# Nanobody variants at a helical site on a bacterial methyltransferase-domain protein

A lysine on one of the target's helices stood out at this site, its positive charge met by aspartates from the binder's CDR3 loop. The target was a bacterial methyltransferase type 12 domain-containing protein, and the binder was a nanobody (VHH). All structures and binding outcomes described here were computed, and none came from an assay.

Target sequence: MDSSRQKQHYTEIHDAYEAHYYDASSMKYRSRFIYDWLFNHIDLSNASIADLACGSGYNSLAVMERFSDVRTVGFDISEPACESYKRTTGNAAQVLDLTRPAEIKEQFDGAIVVGGLHHCVVDLAQTLRNIAAMVRPGGHLLMMEPSADFALNVVRDKWYASDKYFDAPTEQALSHNAILKQAAPYFEGEAVRYFGGLAYFLILNSLVMRVPLGVKPMLWPIVKPIEVAFGNIPWSGMYPCFLAKWKRTGVPVSGCATIQ

Starting nanobody: EVQLVESGGGLVQPGRSLTLSCAASGFTIRVKYMGWYRQAPGKQRELVAAIVMAKIAYADSVKGRFTISRDNAKNSIYLQMNSLRPEDTALYYCAKSDAFPIDVVLELDIDYWGQGTQVTVSS

Modelled complex:
Amino acid sequence: MDSSRQKQHYTEIHDAYEAHYYDASSMKYRSRFIYDWLFNHIDLSNASIADLACGSGYNSLAVMERFSDVRTVGFDISEPACESYKRTTGNAAQVLDLTRPAEIKEQFDGAIVVGGLHHCVVDLAQTLRNIAAMVRPGGHLLMMEPSADFALNVVRDKWYASDKYFDAPTEQALSHNAILKQAAPYFEGEAVRYFGGLAYFLILNSLVMRVPLGVKPMLWPIVKPIEVAFGNIPWSGMYPCFLAKWKRTGVPVSGCATIQ
Amino acid sequence: EVQLVESGGGLVQPGRSLTLSCAASGFTIRVKYMGWYRQAPGKQRELVAAIVMAKIAYADSVKGRFTISRDNAKNSIYLQMNSLRPEDTALYYCAKSDAFPIDVVLELDIDYWGQGTQVTVSS
Repeated sequence: MDSSRQKQHYTEIHDAYEAHYYDASSMKYRSRFIYDWLFNHIDLSNASIADLACGSGYNSLAVMERFSDVRTVGFDISEPACESYKRTTGNAAQVLDLTRPAEIKEQFDGAIVVGGLHHCVVDLAQTLRNIAAMVRPGGHLLMMEPSADFALNVVRDKWYASDKYFDAPTEQALSHNAILKQAAPYFEGEAVRYFGGLAYFLILNSLVMRVPLGVKPMLWPIVKPIEVAFGNIPWSGMYPCFLAKWKRTGVPVSGCATIQ
Repeated sequence: EVQLVESGGGLVQPGRSLTLSCAASGFTIRVKYMGWYRQAPGKQRELVAAIVMAKIAYADSVKGRFTISRDNAKNSIYLQMNSLRPEDTALYYCAKSDAFPIDVVLELDIDYWGQGTQVTVSS
């Protein structure tokens, strides 16, 4: 078997996974329940935006769709992700590990991180310092993350307490209030919204839920209004995810130099 | 409201060229999947060419003869069709999708279709 057929087969498997995550129904879900809220009441026209843990760049495309003359730059620890970002967006990308001390040479008018902070829990404090150094005072950090408040996490947490050798990514879920306190000298919270119901599982997570691609367009108009109504429950424990808008304060990141 | 308006179809002789246009309104094409599809009488609709951001894809039957392009200022895509053959005779549709992976966009992922513009290649 020649190497061209092996590369074709690998590409076809990867494309099948992307078809479930970035098909039209999933992108409608992201637009309605993630991007519309994150970018509401914030004008990023003519702004420079850091896309943190940028992946293939679909979140930057969402910014570029909504705002004229915005400049996005991708940052990801994965070199293949940065290359995919450049191909997708046509914009610059840089390999960066946010969990380690970094020399930040450029400040941005804002930053987005969609599903990226929960991969940085090995040193979240360092990660937040790096992000604060990247965002100008008065700028915004816009985020979406899995929520530690979600009531079904309790079942998972009990299971992990009984298995001390289980090295699971379950520490990926984040408490909004806890991470905001860690970031408090550099960021202050402006808004938070918890989200995710039937459409989150059946449309956005269709690969895991075994929903066929052909069924998703038929499901979307049914589950969308159910999820809209579900999102009115004022208890964070009902929702697997949160969205947040934080504002960068004027506190400089290099304040440790004041110790004599 | 999303609208896609095709133009530029017509009757042409084999070997000649034709340029199709699709003007989009109600959304910005710059970051969206846009495609040209065609349907010959009695046949299934098929992809001719697609563009999303910097990525372009062509059907094998048109590679080297057809060129898709985008003008973000006019919010329009174009299909330059050179060396036309009788088998290129079809109703040509402009299409838009919210899906991004150009290599795996299925016809069921198309959100909006234009009305179509007829291309007829005959001597």

Residues were numbered sequentially along each chain, without an antibody numbering scheme. Each trial made one mutation in the baseline, meaning the best design up to that point, and was compared with it.

## CDR1 and CDR3 around target Leu61 and Glu65

Trial 1 made Val31Ala in CDR1 and ranked worse than the starting design. Binder Val31 had rested against target Met64 and Glu65, whereas the alanine variant could not be placed reliably on the target. Alanine lacks the branching methyl groups of valine, so it may have been too short to cover this part of the helix. Valine was kept.

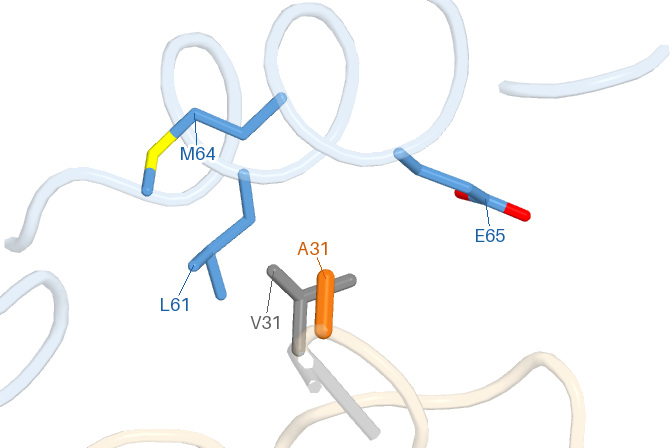
Val31Ala beside target Leu61, Met64 and Glu65, with the old side chain in gray, the new one in orange and the target's residues in blue. The close-ups each come from a single predicted structure, whose polar contacts are dashed; the text counts only contacts that most of the models share.

In trial 2, Phe100Tyr in CDR3 was predicted to be beneficial, and the variant became the baseline. Both rings lay against target Met27, Tyr58 and Leu61, and both residues formed a main-chain hydrogen bond with the backbone of target Tyr22. The unchanged contacts did not explain the gain. Tyrosine keeps the aromatic surface and adds a hydroxyl, which might suit the nearby target Glu65, although this model showed no hydrogen bond between them.

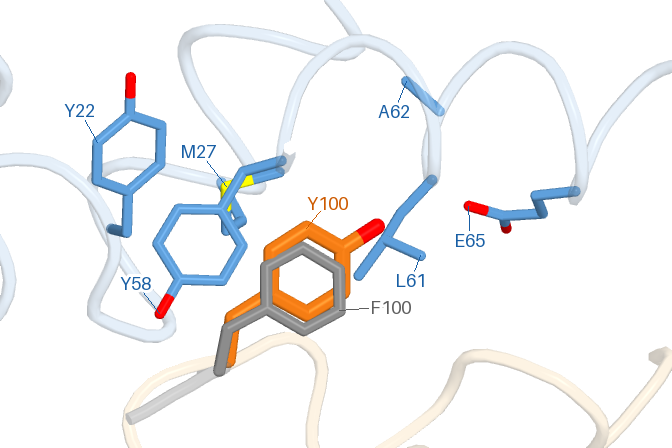
Phe100Tyr among target Tyr22, Met27, Tyr58, Leu61 and Glu65.

Trial 3 tested Tyr100Thr, which ranked far worse. The tyrosine had spanned target Met27, Tyr58 and Leu61, but threonine gave no dependable model of the complex. A short, branched side chain probably could not reach across that largely hydrophobic patch.

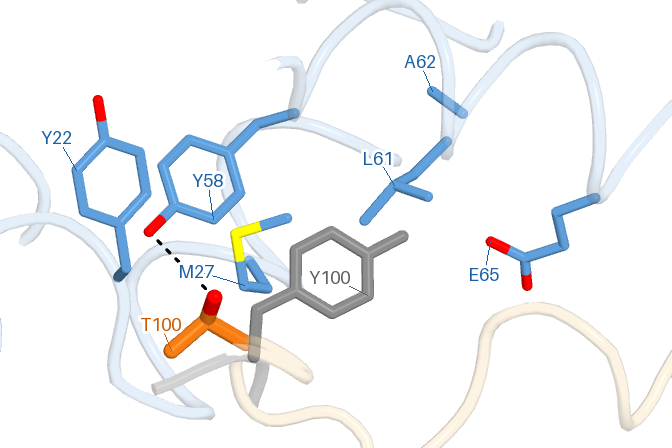
Tyr100Thr with target Tyr22, Met27, Tyr58 and Leu61.

Lys32Asn, the CDR1 mutation of trial 4, was predicted to be strongly deleterious. Binder Lys32 had formed a salt bridge with target Glu65, and with asparagine the nanobody's position became uncertain. Asparagine is polar but shorter and uncharged, which suggested that the glutamate called for a partner with reach and a positive charge.

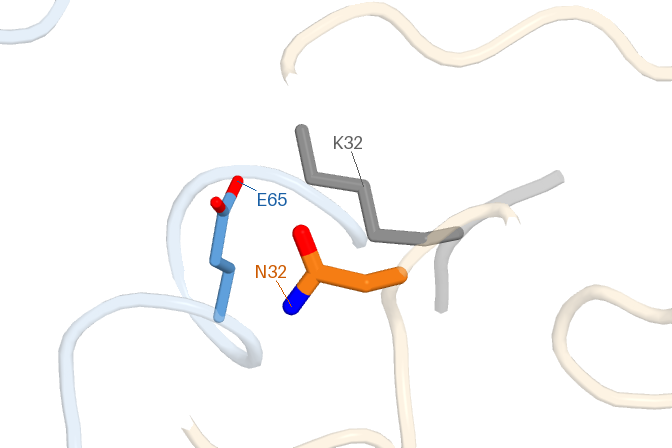
Lys32Asn next to target Glu65.

## CDR3 and CDR2, from target Ala24 to Gly90

Trial 5 introduced Asp109Phe in CDR3, and the design ranked far worse. Binder Asp109 had touched target Ala24 while sitting close to the negative charge of target Asp23. Removing that possible repulsion might have seemed helpful, yet no convincing binding arrangement emerged. The bulky, nonpolar ring may have fitted poorly where a small polar group had been.

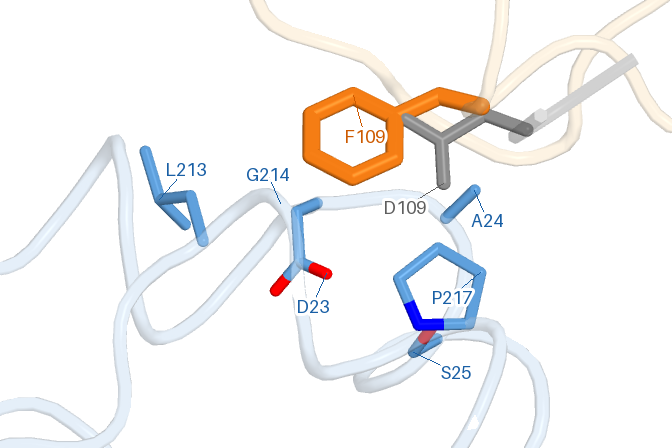
Asp109Phe near target Asp23, Ala24, Leu213 and Pro217.

With Tyr100Gln, trial 6 also ranked far below the baseline. The tyrosine's packing and backbone hydrogen bond gave way to a model too uncertain to interpret. Glutamine is longer than threonine, but it is flexible and has a polar end. Together, the two results suggested that target Met27, Tyr58 and Leu61 favored a broad ring.

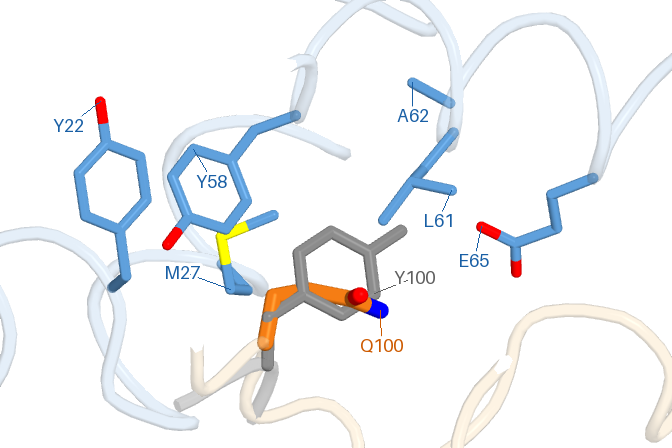
Tyr100Gln with target Tyr22, Met27, Tyr58 and Leu61.

In trial 7, Ala54Glu in CDR2 was predicted to be neutral. Binder Ala54 had only grazed target Arg87, while the glutamate lay against target Gly90 and made no salt bridge with the arginine. Elsewhere, binder Met53 gained contact with target Met64, and binder Tyr100 formed a hydrogen bond with target Glu65. These additions brought no clear advantage, so alanine stayed in the baseline.

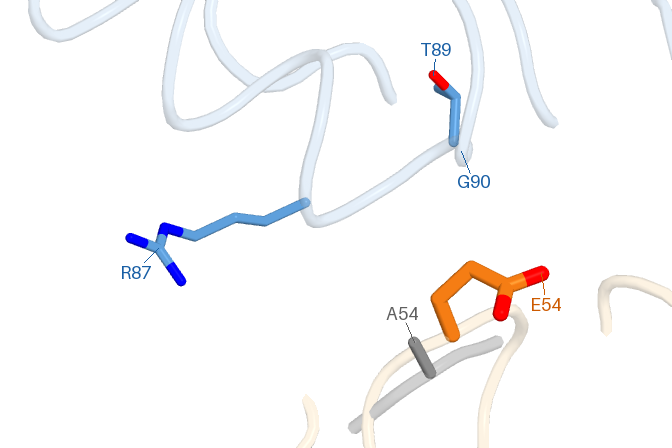
Ala54Glu beside target Arg87, Thr89 and Gly90.

## CDR3 at target Lys28 and Pro217

Trial 8, Asp111Tyr, ranked far worse. Binder Asp111 had made a salt bridge with target Lys28, the lysine it shared with binder Asp98. The tyrosine variant had no trustworthy placement. Loss of the negative charge was a plausible cause, though the added bulk could also have contributed.

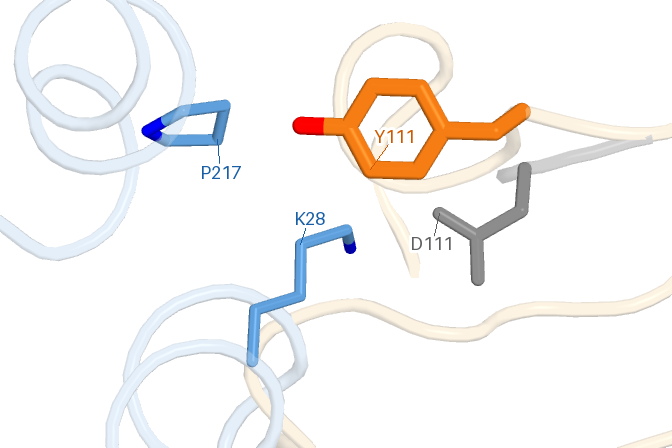
Asp111Tyr near target Lys28 and Pro217, with the variant laid onto the earlier design's pose.

Leu108Ser ranked better in trial 9 and was carried forward. Binder Leu108 had leaned on target Pro217, whereas serine only brushed target Gly214 and Pro217. The neighboring binder Asp109 gained a hydrogen bond to the backbone of target Ala24, and binder Lys55 came close to the similarly charged target Arg87. The smaller, polar residue may have let CDR3 settle in a way that outweighed the lost hydrophobic contact.

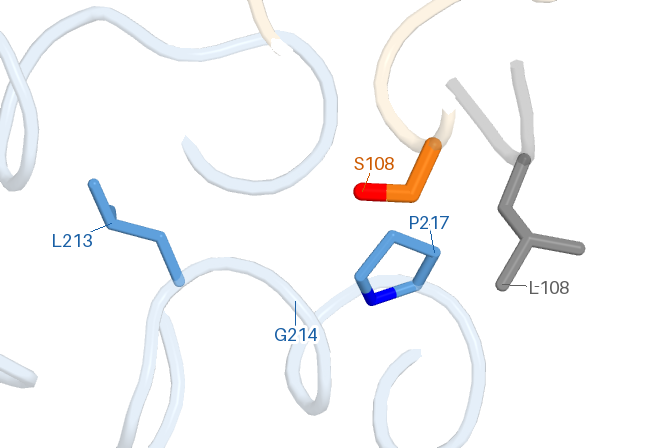
Leu108Ser facing target Leu213, Gly214 and Pro217.

The prediction for trial 10, Asp98Ile, was strongly deleterious. Binder Asp98 had touched target Ala24 and paired with the charge of target Lys28. Isoleucine made contact with target Ala24, Met27 and Lys28, but could not form the salt bridge. Along the loop, binder Tyr100 and Asp109 lost their hydrogen bonds to the backbones of target Tyr22 and Ala24, respectively, and binder Leu106 left target Leu213. Added packing between binder Lys32 and target Glu65 did not compensate. The charge pair at position 98 therefore seemed to help hold much of CDR3 in place.

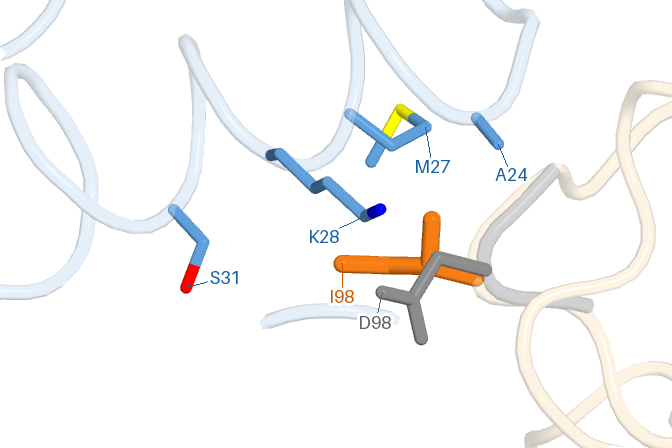
Asp98Ile among target Ala24, Met27, Lys28 and Ser31.

## CDR2 near target Thr88 and CDR3 near target Tyr22

Trial 11 made Lys55Arg in CDR2, which was predicted to be beneficial and joined the baseline. Both side chains lay along target Arg87 and Thr88, and both placed a positive charge near that arginine, so the contacts offered no explanation. One possibility was that the flat guanidinium group fitted this surface better, since arginines can stack despite their like charges.

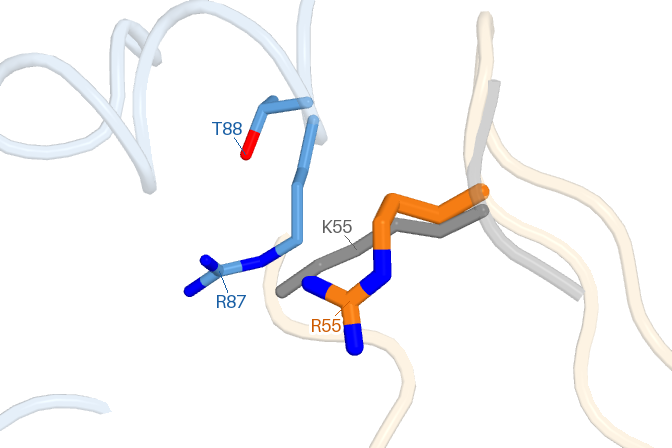
Lys55Arg alongside target Arg87 and Thr88.

In trial 12, Ala99Tyr in CDR3 ranked far worse. Binder Ala99 had sat against target Asp23 and Ala24, and the tyrosine variant yielded no credible complex. This position lay between the salt bridge of binder Asp98 and the backbone hydrogen bond of binder Tyr100. With the loop running so close to the target, there was probably no room for a large ring.

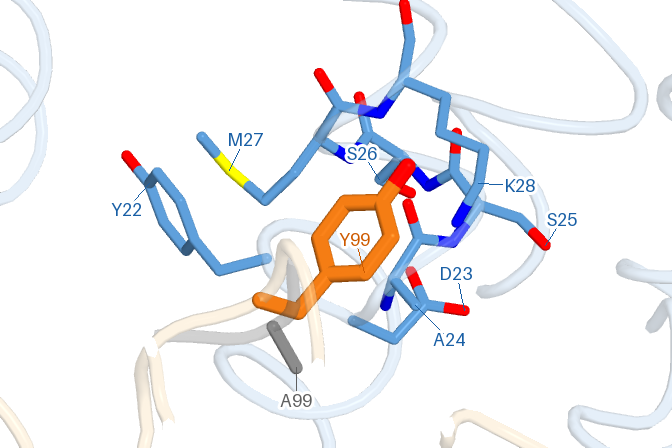
Ala99Tyr near target Tyr22, Asp23, Ala24 and Met27, with the variant laid onto the earlier design's pose.

Met53Ala, tested in CDR2 in trial 13, ranked better and became part of the baseline. Binder Met53 had reached target Leu61, Met64 and Thr89, while alanine retained only the contact with Leu61. Binder Lys32 also gained packing against target Glu65. The reduced contact at position 53 did not itself explain the improvement, but removing a long, flexible side chain may have let the neighboring loops sit more comfortably.

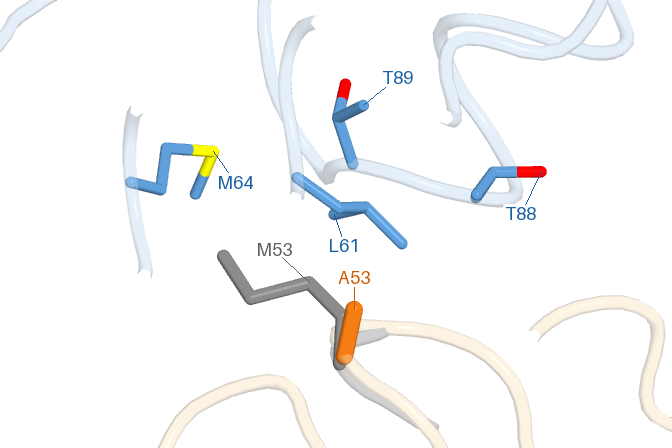
Met53Ala with target Leu61, Met64, Thr88 and Thr89.

Trial 14 introduced Tyr100His, which was predicted to be deleterious and was not kept. Histidine preserved the backbone hydrogen bond with target Tyr22 and still lay against target Met27, Tyr58 and Leu61. However, it lacked the hydrogen bond to target Glu65 that tyrosine made in this baseline, and binder Lys32 lost its packing against that glutamate. The setback was milder than those from threonine and glutamine, though the baselines differed. Taken with phenylalanine, these variants suggested that a ring supported the interface and that tyrosine's hydroxyl added a useful polar reach.

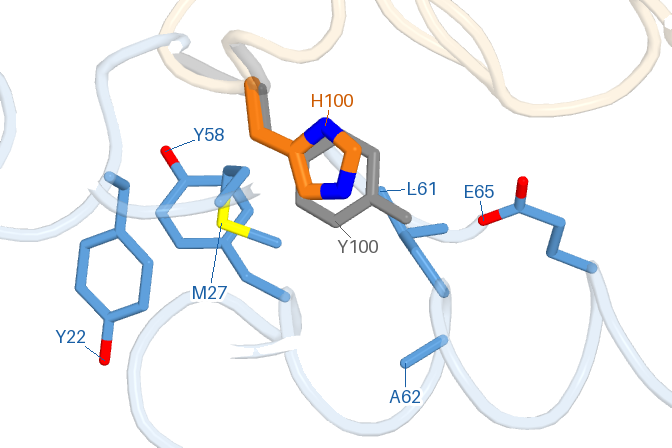
Tyr100His among target Tyr22, Met27, Tyr58, Leu61 and Glu65.

## The whole interface

The best design came from trial 13 and carried Met53Ala, Lys55Arg, Phe100Tyr and Leu108Ser. It ranked far better than the start, and its interface was predicted with confidence.

Final nanobody: EVQLVESGGGLVQPGRSLTLSCAASGFTIRVKYMGWYRQAPGKQRELVAAIVAARIAYADSVKGRFTISRDNAKNSIYLQMNSLRPEDTALYYCAKSDAYPIDVVLESDIDYWGQGTQVTVSS

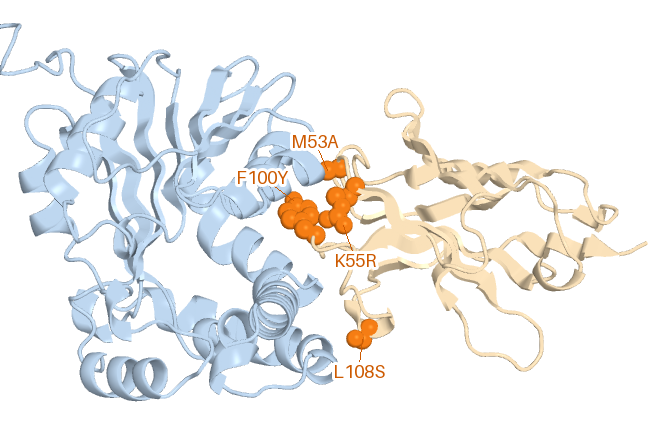
The whole final complex, with the target in pale blue, the binder in pale orange and the side chains that differ from the start as orange spheres.

The predictions favored an aromatic residue at binder position 100, with tyrosine the best of those tried. In the final model it covered target Met27, Tyr58 and Leu61 and formed hydrogen bonds with target Glu65 and the backbone of target Tyr22. Around it, they favored complementary charges, with binder Asp98 and Asp111 facing target Lys28 and binder Lys32 facing target Glu65. Valine at binder position 31 supplied nonpolar contact along the helix bearing target Met64.

Small side chains were preferred at several other binder positions: alanine at 53 and 99, and serine at 108. Arginine ranked above lysine at 55, while 54 accepted either alanine or glutamate. The predictions argued against removing the salt-bridge charges, replacing the ring at 100 with a nonaromatic polar side chain, or placing bulky aromatics at 99 or 109, beside target Asp23 and Ala24.